The target is peptide methionine sulfoxide reductase MsrB from Lactococcus lactis subsp. cremoris.

Target sequence: MKKEELKKKLSPLAYRVTQENGTEAPFTNEFDDFFEKGLYVDIVSGEPLFTSLDKYQSGCGWPAFTQPIDKKMVKEKRDKSLFMERTEVRSSNADSHLGHVFTDGPLDKGGLRYCINSAALRFIPFDQLESEGYGDYIKYFS

Starting binder: GEEGEEEEEENEEEAARLRQELADLEEQMDEAVSRLRRAIREGAGSEEVRRLERAHQALAHRYSIALWRLEQLAQ

In silico complex, binder last:
Amino acid sequence: MKKEELKKKLSPLAYRVTQENGTEAPFTNEFDDFFEKGLYVDIVSGEPLFTSLDKYQSGCGWPAFTQPIDKKMVKEKRDKSLFMERTEVRSSNADSHLGHVFTDGPLDKGGLRYCINSAALRFIPFDQLESEGYGDYIKYFS
Amino acid sequence: GEEGEEEEEENEEEAARLRQELADLEEQMDEAVSRLRRAIREGAGSEEVRRLERAHQALAHRYSIALWRLEQLAQ
Repeated sequence: MKKEELKKKLSPLAYRVTQENGTEAPFTNEFDDFFEKGLYVDIVSGEPLFTSLDKYQSGCGWPAFTQPIDKKMVKEKRDKSLFMERTEVRSSNADSHLGHVFTDGPLDKGGLRYCINSAALRFIPFDQLESEGYGDYIKYFS
Repeated sequence: GEEGEEEEEENEEEAARLRQELADLEEQMDEAVSRLRRAIREGAGSEEVRRLERAHQALAHRYSIALWRLEQLAQ
């Protein structure tokens, strides 16, 4: 999708986050304190990224997940910005900046914390998966 | 001018303070998660586990605020 088309489609915040590697404000974003059952997809492409079953309360101020719906849907890159070393997480198809992954997550869930910008995500309630064309992903909630 | 230069110096000083705070918080968070994981492995009671979880979460909260402020100064 062309840069100018994305600027028209996306809110300024979503564009800055997904296309310019920005970070949204913690604690006030849409999905930080949101635990409804459903699917989180890339706001640019609609590719599936995370489910509510893997979402947990981390205290970090952004939506946190223990794993993606499938590891091939995300890719990781070393991030040395801000004089820090972090692991950036991007979507595999749209190449959207999503956030970062940390190793301080629950060990019984794999030890990882995917800390993701709400502005990079669109939420699809579980009861709407079939009607929204995401019926193939209903099985991930059993 | 002079006012612009003072503001840039204050921002650079604040960024340096935030970077130091983030480094300190990273060390404290590493220790907090290590304590939490050890307690779980050793079978600590649910009250102690929740206490350690809250301690880690409190550090994560402070980390996120400091990180956000640093990113705002870097723009």

All structures and binding effects described here come from computation, not from measurement.

## Variant 1

The binder replacements M29->H, A60->Y and H61->A together lower computed binding. A60 only grazes the target loop S58–C60, whereas Y60 lies against it and hydrogen bonds to target D104 and R113. H29 also bonds to D104, which methionine scarcely reached, and A61 still touches target F27. However, binder H56 loses its hold on D104, so the new bonds may displace a useful one. The starting binder remains the reference, the best design so far, on which each variant is built and against which it is judged.

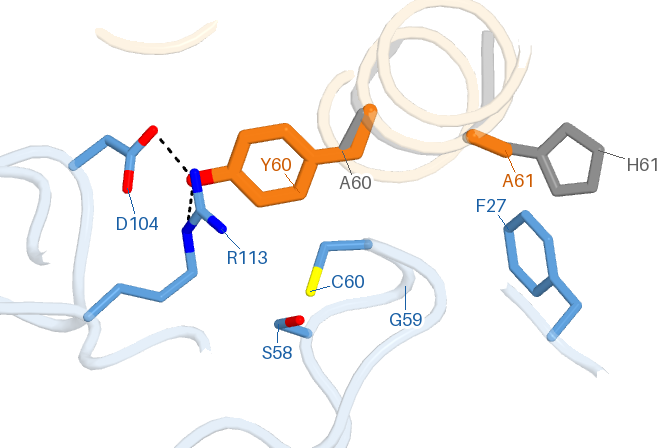
A60->Y and H61->A near target F27, S58–C60, D104 and R113, with old side chains gray, new ones orange and target residues blue. Dashes in these pictures mark polar contacts in a single prediction; the text counts only contacts that most of the models share.

## Variant 2

With H61->F, L70->W and E71->Y, the modelled interface deteriorates. Y71 can hydrogen bond to target R86, but it lacks the charge for glutamate's salt bridge and also gives up the hydrogen bond to target T23. Position 70 switches from target L82 to F83, while F61 stays against target F27. Any of the three could be responsible, and none is kept.

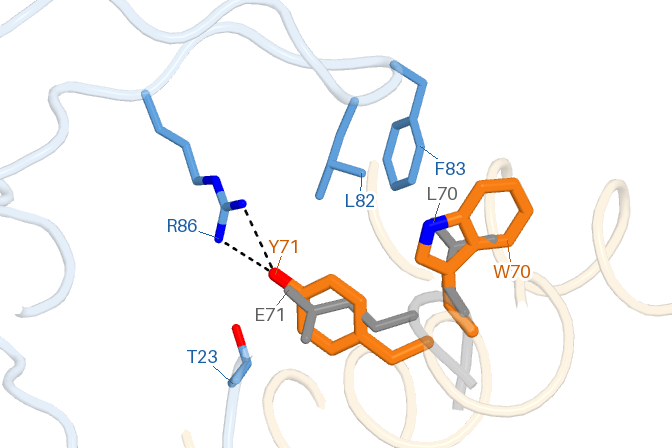
E71->Y and L70->W with target T23, L82, F83 and R86.

## Variant 3

V33->N leaves computed binding about the same. Asparagine rests against target D104 as valine does, and its amide gains no hydrogen bond. The position appears to tolerate a small polar side chain without profiting from it, and valine stays.

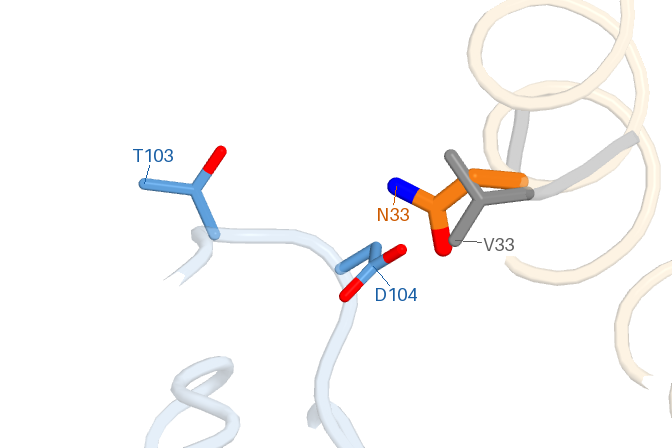
V33->N beside target T103 and D104.

## Variant 4

After L67->F, the modelled interface is neither better nor worse. Leucine touches target M84, and the larger ring also reaches T23, L82 and R86. Binder Y63 meanwhile loses contact with M84, which may offset the gain. The reference stands.

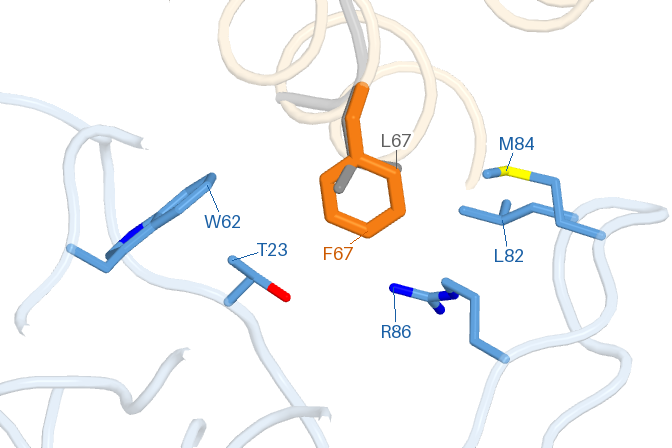
L67->F among target T23, W62, L82, M84 and R86.

## Variant 5

Computed binding goes down when H56->L, Q57->R and S64->A are combined. Each removes a hydrogen bond: position 56 to target D104, position 57 to the backbone of the target's own Q57, and position 64 to the backbone of target C60. R57 and A64 preserve their packing, but L56 has no lasting contact. The lost bonds are a plausible cause, although their separate costs are unknown. The variant is discarded.

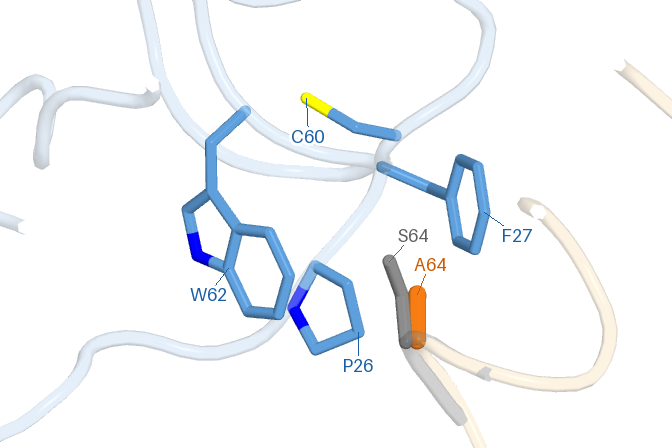
S64->A with target P26, F27, C60 and W62.

## Variant 6

A74->V makes little difference to computed binding. Both side chains merely brush target L82, suggesting that this position is too peripheral for a little extra bulk to matter. Alanine is retained.

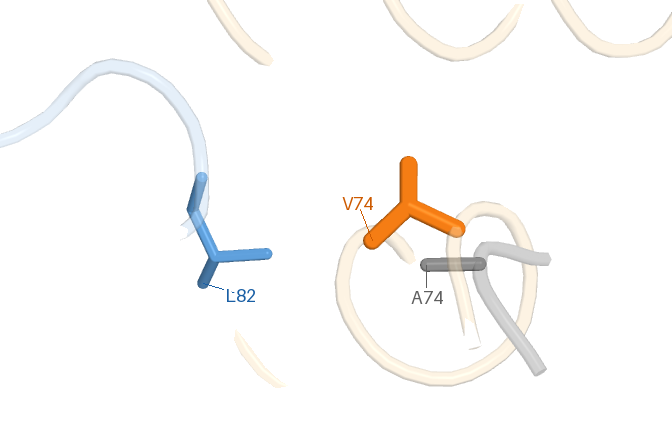
A74->V near target L82.

## Variant 7

With W68->Y, the modelled interface improves slightly. Tryptophan lies along the target loop E24–P26, and tyrosine keeps those contacts while adding T23. The smaller ring may fit this loop more comfortably while still offering proline an aromatic face. This variant becomes the reference.

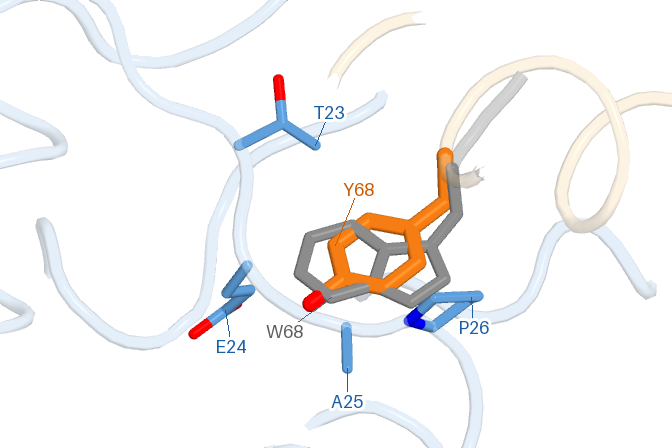
W68->Y along target T23, E24, A25 and P26.

## Variant 8

Combining M29->Y, A60->N and L67->F sends computed binding down. A60 touches target C60 in the reference, while N60 instead meets G59 and hydrogen bonds to D104 and the S58 backbone. Y29 leans on target D104, and F67 adds target L82. Elsewhere, binder R19, V33 and E71 lose their packing against target F83, D104 and T23, respectively. As in variant 1, enlarging positions 29 and 60 may disturb existing contacts. The reference is unchanged.

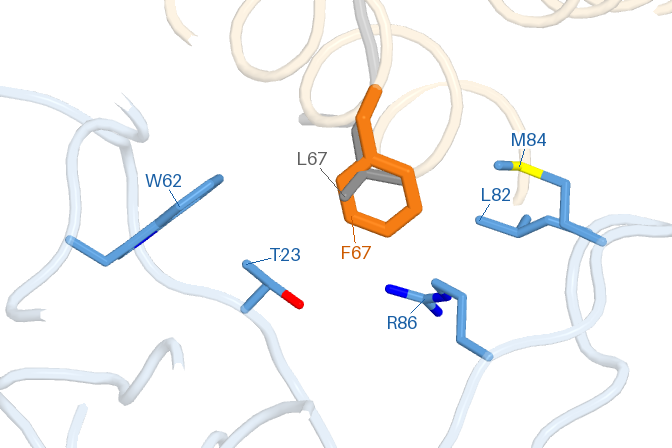
L67->F with target T23, W62, L82, M84 and R86.

## Variant 9

Computed binding holds level under E26->L, R37->Y and L67->E. R37 hydrogen bonds to the target backbone at T103 and G105, whereas Y37 bonds farther along, to D108 and the L107 backbone. E67 exchanges packing against target M84 and R86 for a salt bridge to R86, and position 26 loses a marginal contact with M84. These trades may roughly cancel, and none is carried forward.

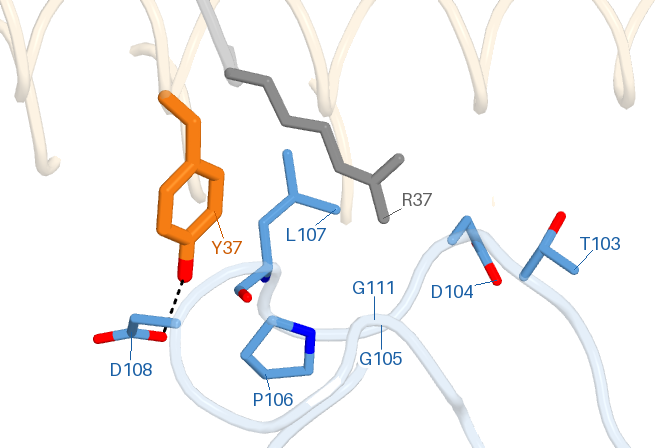
R37->Y beside target T103–D108 and G111.

## Variant 10

The single replacement H61->L makes the modelled interface deteriorate. Leucine touches target F27 as histidine does, but binder S64 and I65 both lose that ring, and binder Q57 loses target G59. Greater hydrophobicity is thus no guarantee of a better fit beside an aromatic residue: position 61 may need a different shape or a polar end. Leucine is rejected.

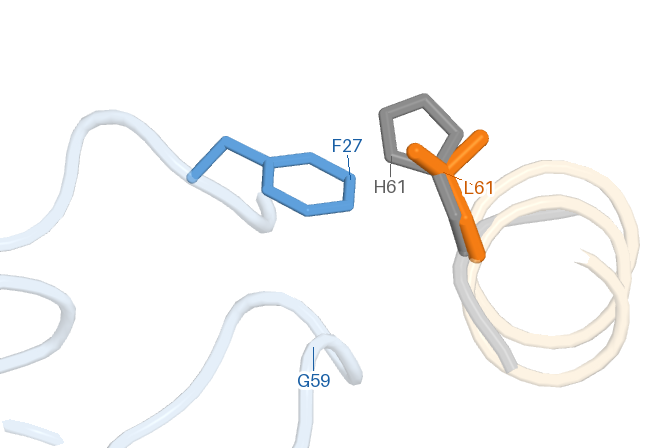
H61->L near target F27 and G59.

## Variant 11

Computed binding goes up with H61->R and L67->I. R61 maintains the contact with target F27, and I67 keeps target M84 while letting go of R86. Binder Y63 gains target F102, although binder S64 loses F27. Arginine may suit position 61 because its long chain can lie against a ring while its charged tip stays hydrated, but this variant does not separate the two replacements. Both enter the reference.

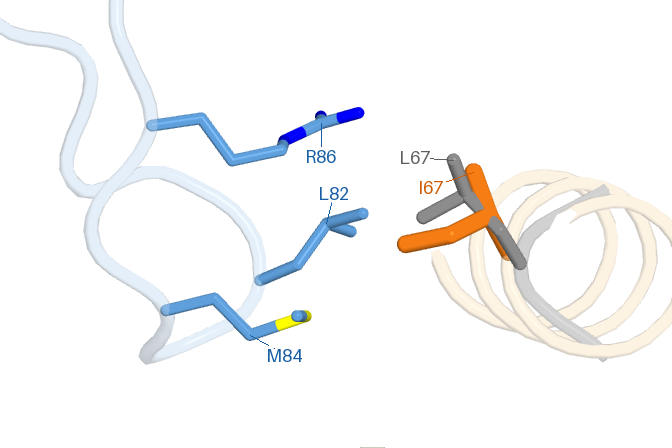
L67->I with target L82, M84 and R86.

## Variant 12

L22->A with V33->L lowers computed binding slightly. Shortening residue 22 removes most of its contact with target M84. L33 still meets target D104, but binder H56 loses its hydrogen bond to that residue. Either weaker packing or crowding near D104 could explain the decline, and the pair is dropped.

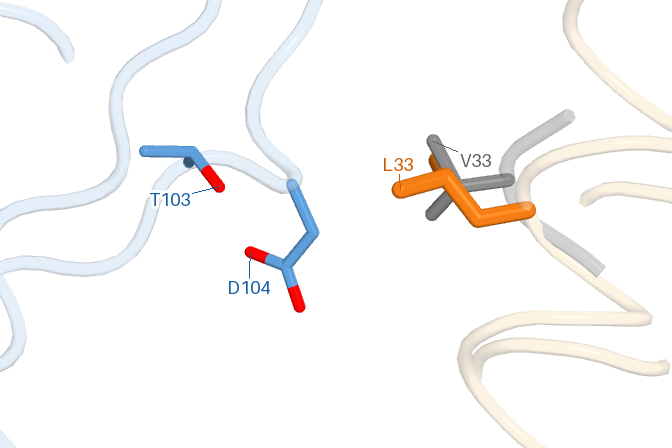
V33->L beside target T103 and D104.

## Variant 13

The modelled interface fares about the same with E2->P and A74->T. Position 2 has no stable target contact in either form, and threonine, like alanine, only skims target L82. The reference stays in place.

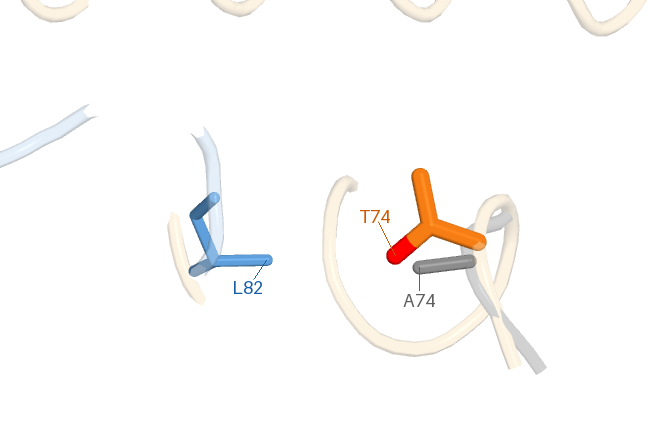
A74->T near target L82.

## Variant 14

G45->S has no appreciable effect on computed binding. The position lies in the loop between the binder's helices, where neither residue engages the target. Binder Y68 picks up a contact with target T23 without evident benefit, so glycine remains.

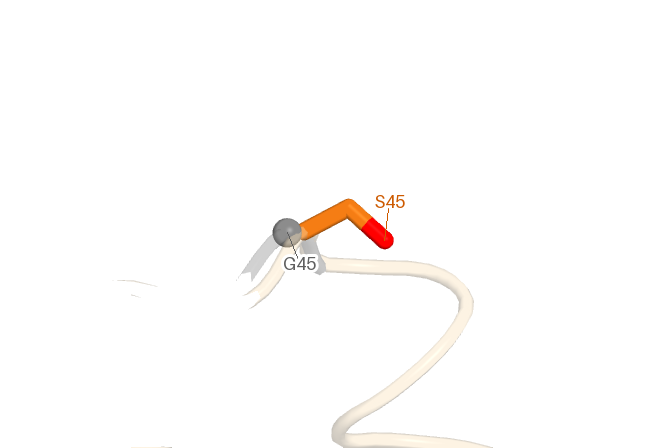
G45->S, with no target residue close enough to be shown.

## Variant 15

Together, E2->P, A60->I and I65->L improve the modelled interface slightly. I60 keeps alanine's contact with target C60 and extends to R113, L65 takes over the contact with target F27, and P2 makes no steady contact. Unlike the tyrosine and asparagine tried at position 60, isoleucine leaves target D104 alone and may simply fill space, although its contribution is not isolated. All three replacements pass into the reference.

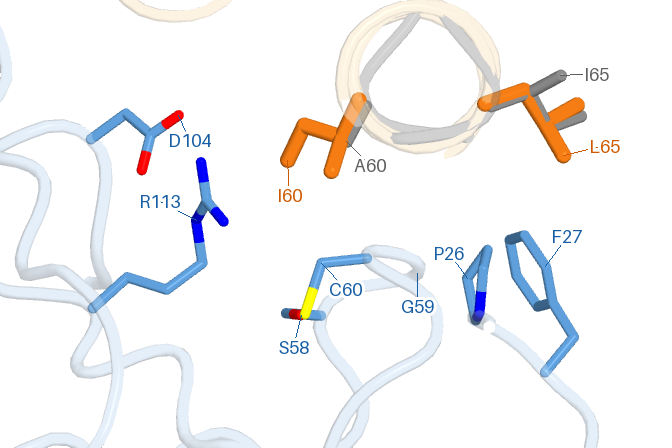
A60->I and I65->L with target P26, F27, S58–C60, D104 and R113.

## Variant 16

With E5->P, G43->R and A74->T, computed binding is essentially unchanged. Positions 5 and 43 stay off the target, and position 74 remains at the fringe of target L82. New contacts from binder E26 to target M84 and from binder I67 to L82 bring no clear advantage. The variant is set aside.

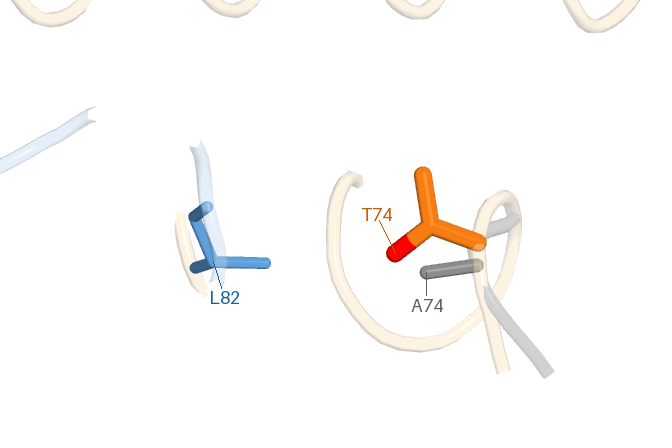
A74->T beside target L82.

## Variant 17

G4->T, I67->L and L73->V leave computed binding where it was. Of these positions, only 67 meets the target. The restored leucine touches target R86 as well as M84, while binder E71 loses its salt bridge to R86. The near equivalence of leucine and isoleucine here hints that R61 matters more than I67 in variant 11, though the surrounding sequence differs. The reference is retained.

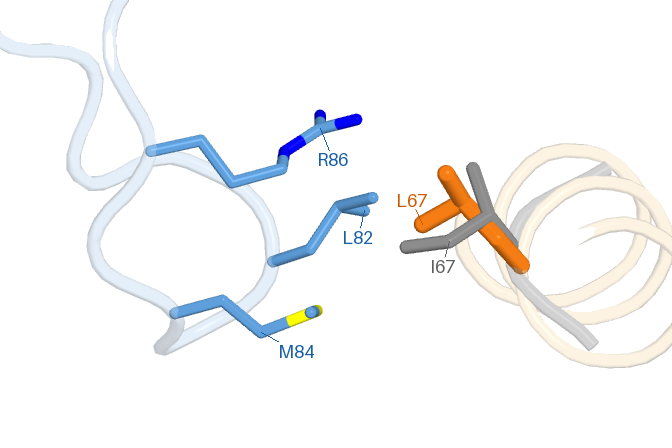
I67->L among target L82, M84 and R86.

## Variant 18

The modelled interface holds steady after E3->P, E12->A and L52->H. None of these positions makes a persistent target contact before or after replacement, which fits the outcome. None of the changes is adopted.

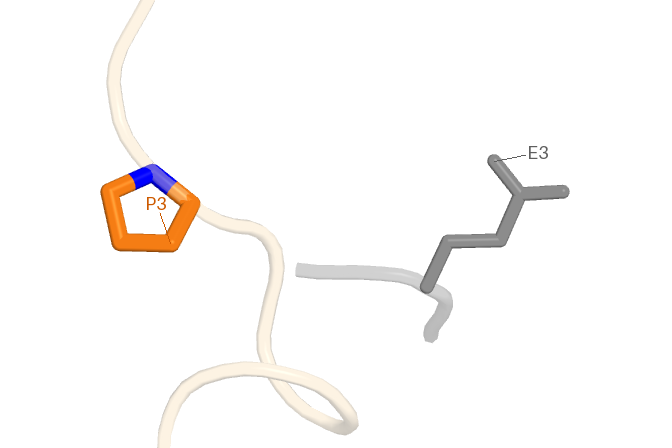
E3->P, with the old binder laid onto the new pose and no target residue near enough to draw.

## Variant 19

Computed binding barely moves with G4->T, E21->L and R41->A. Old and new side chains alike lie outside the interface. Binder R37 and I67 gain packing against target D104 and L82, respectively, to no apparent effect, and the reference stands.

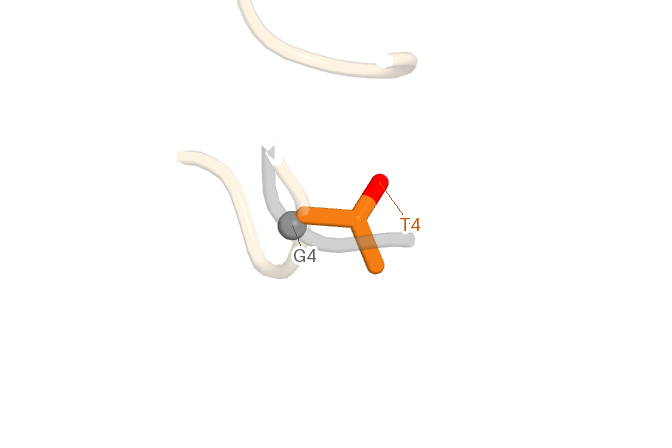
G4->T, with no target residue close enough to appear.

## The overall best design

The best design is variant 15, which carries E2->P, A60->I, H61->R, I65->L, L67->I and W68->Y. Its computed binding is far better than that of the starting binder, and its interface is predicted with confidence.

Final binder: GPEGEEEEEENEEEAARLRQELADLEEQMDEAVSRLRRAIREGAGSEEVRRLERAHQALIRRYSLAIYRLEQLAQ

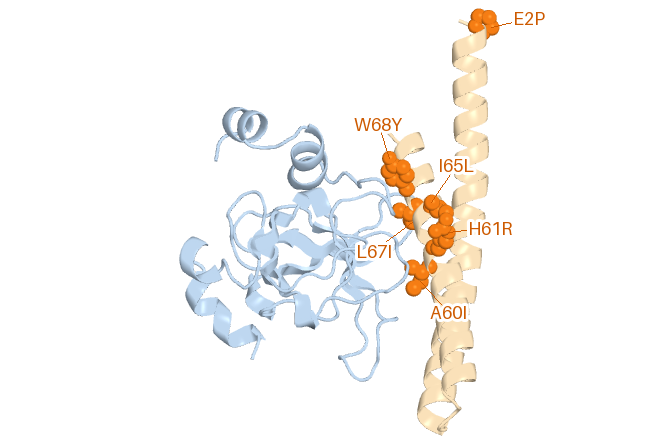
The whole final complex, with the target pale blue, the binder pale orange and side chains that differ from the start as orange spheres.

## What MsrB wants from a binder

The predictions favor an interface carried mainly by the binder's second helix. Along the target loop T23–F27, they slightly prefer tyrosine to tryptophan at binder position 68, and the best design pairs it with an aliphatic residue at 65 and arginine at 61. Isoleucine at 60 fits against target C60 and R113. The hydrophobic target patch L82–M84 is covered by binder L22, I67, L70 and Y63, with R19 against F83, and Y63 also reaches target F102. Position 67 appears tolerant of several side chains.

Around this packing, the predictions favor keeping the polar contacts of the starting binder: H56 to target D104, E71 to target T23 and R86, and hydrogen bonds from R37, Q57 and S64 to the target backbone. The evidence comes from combined replacements, and not every bond is indispensable, since variants that lose R37 or the E71 salt bridge can hold level.

The changes to avoid are leucine at 61 and, less certainly, the other nonpolar residues tried there. Computed binding also falls in combinations that strip the hydrogen bonds from 56, 57 and 64, put aromatics at 70 and 71, or pair a ring at 29 with a hydrogen-bonding residue at 60, and it slips when 22 shrinks as 33 grows. Replacements away from the interface offer little. The predictions favor modest adjustments of fit that leave the existing hydrogen bonds intact.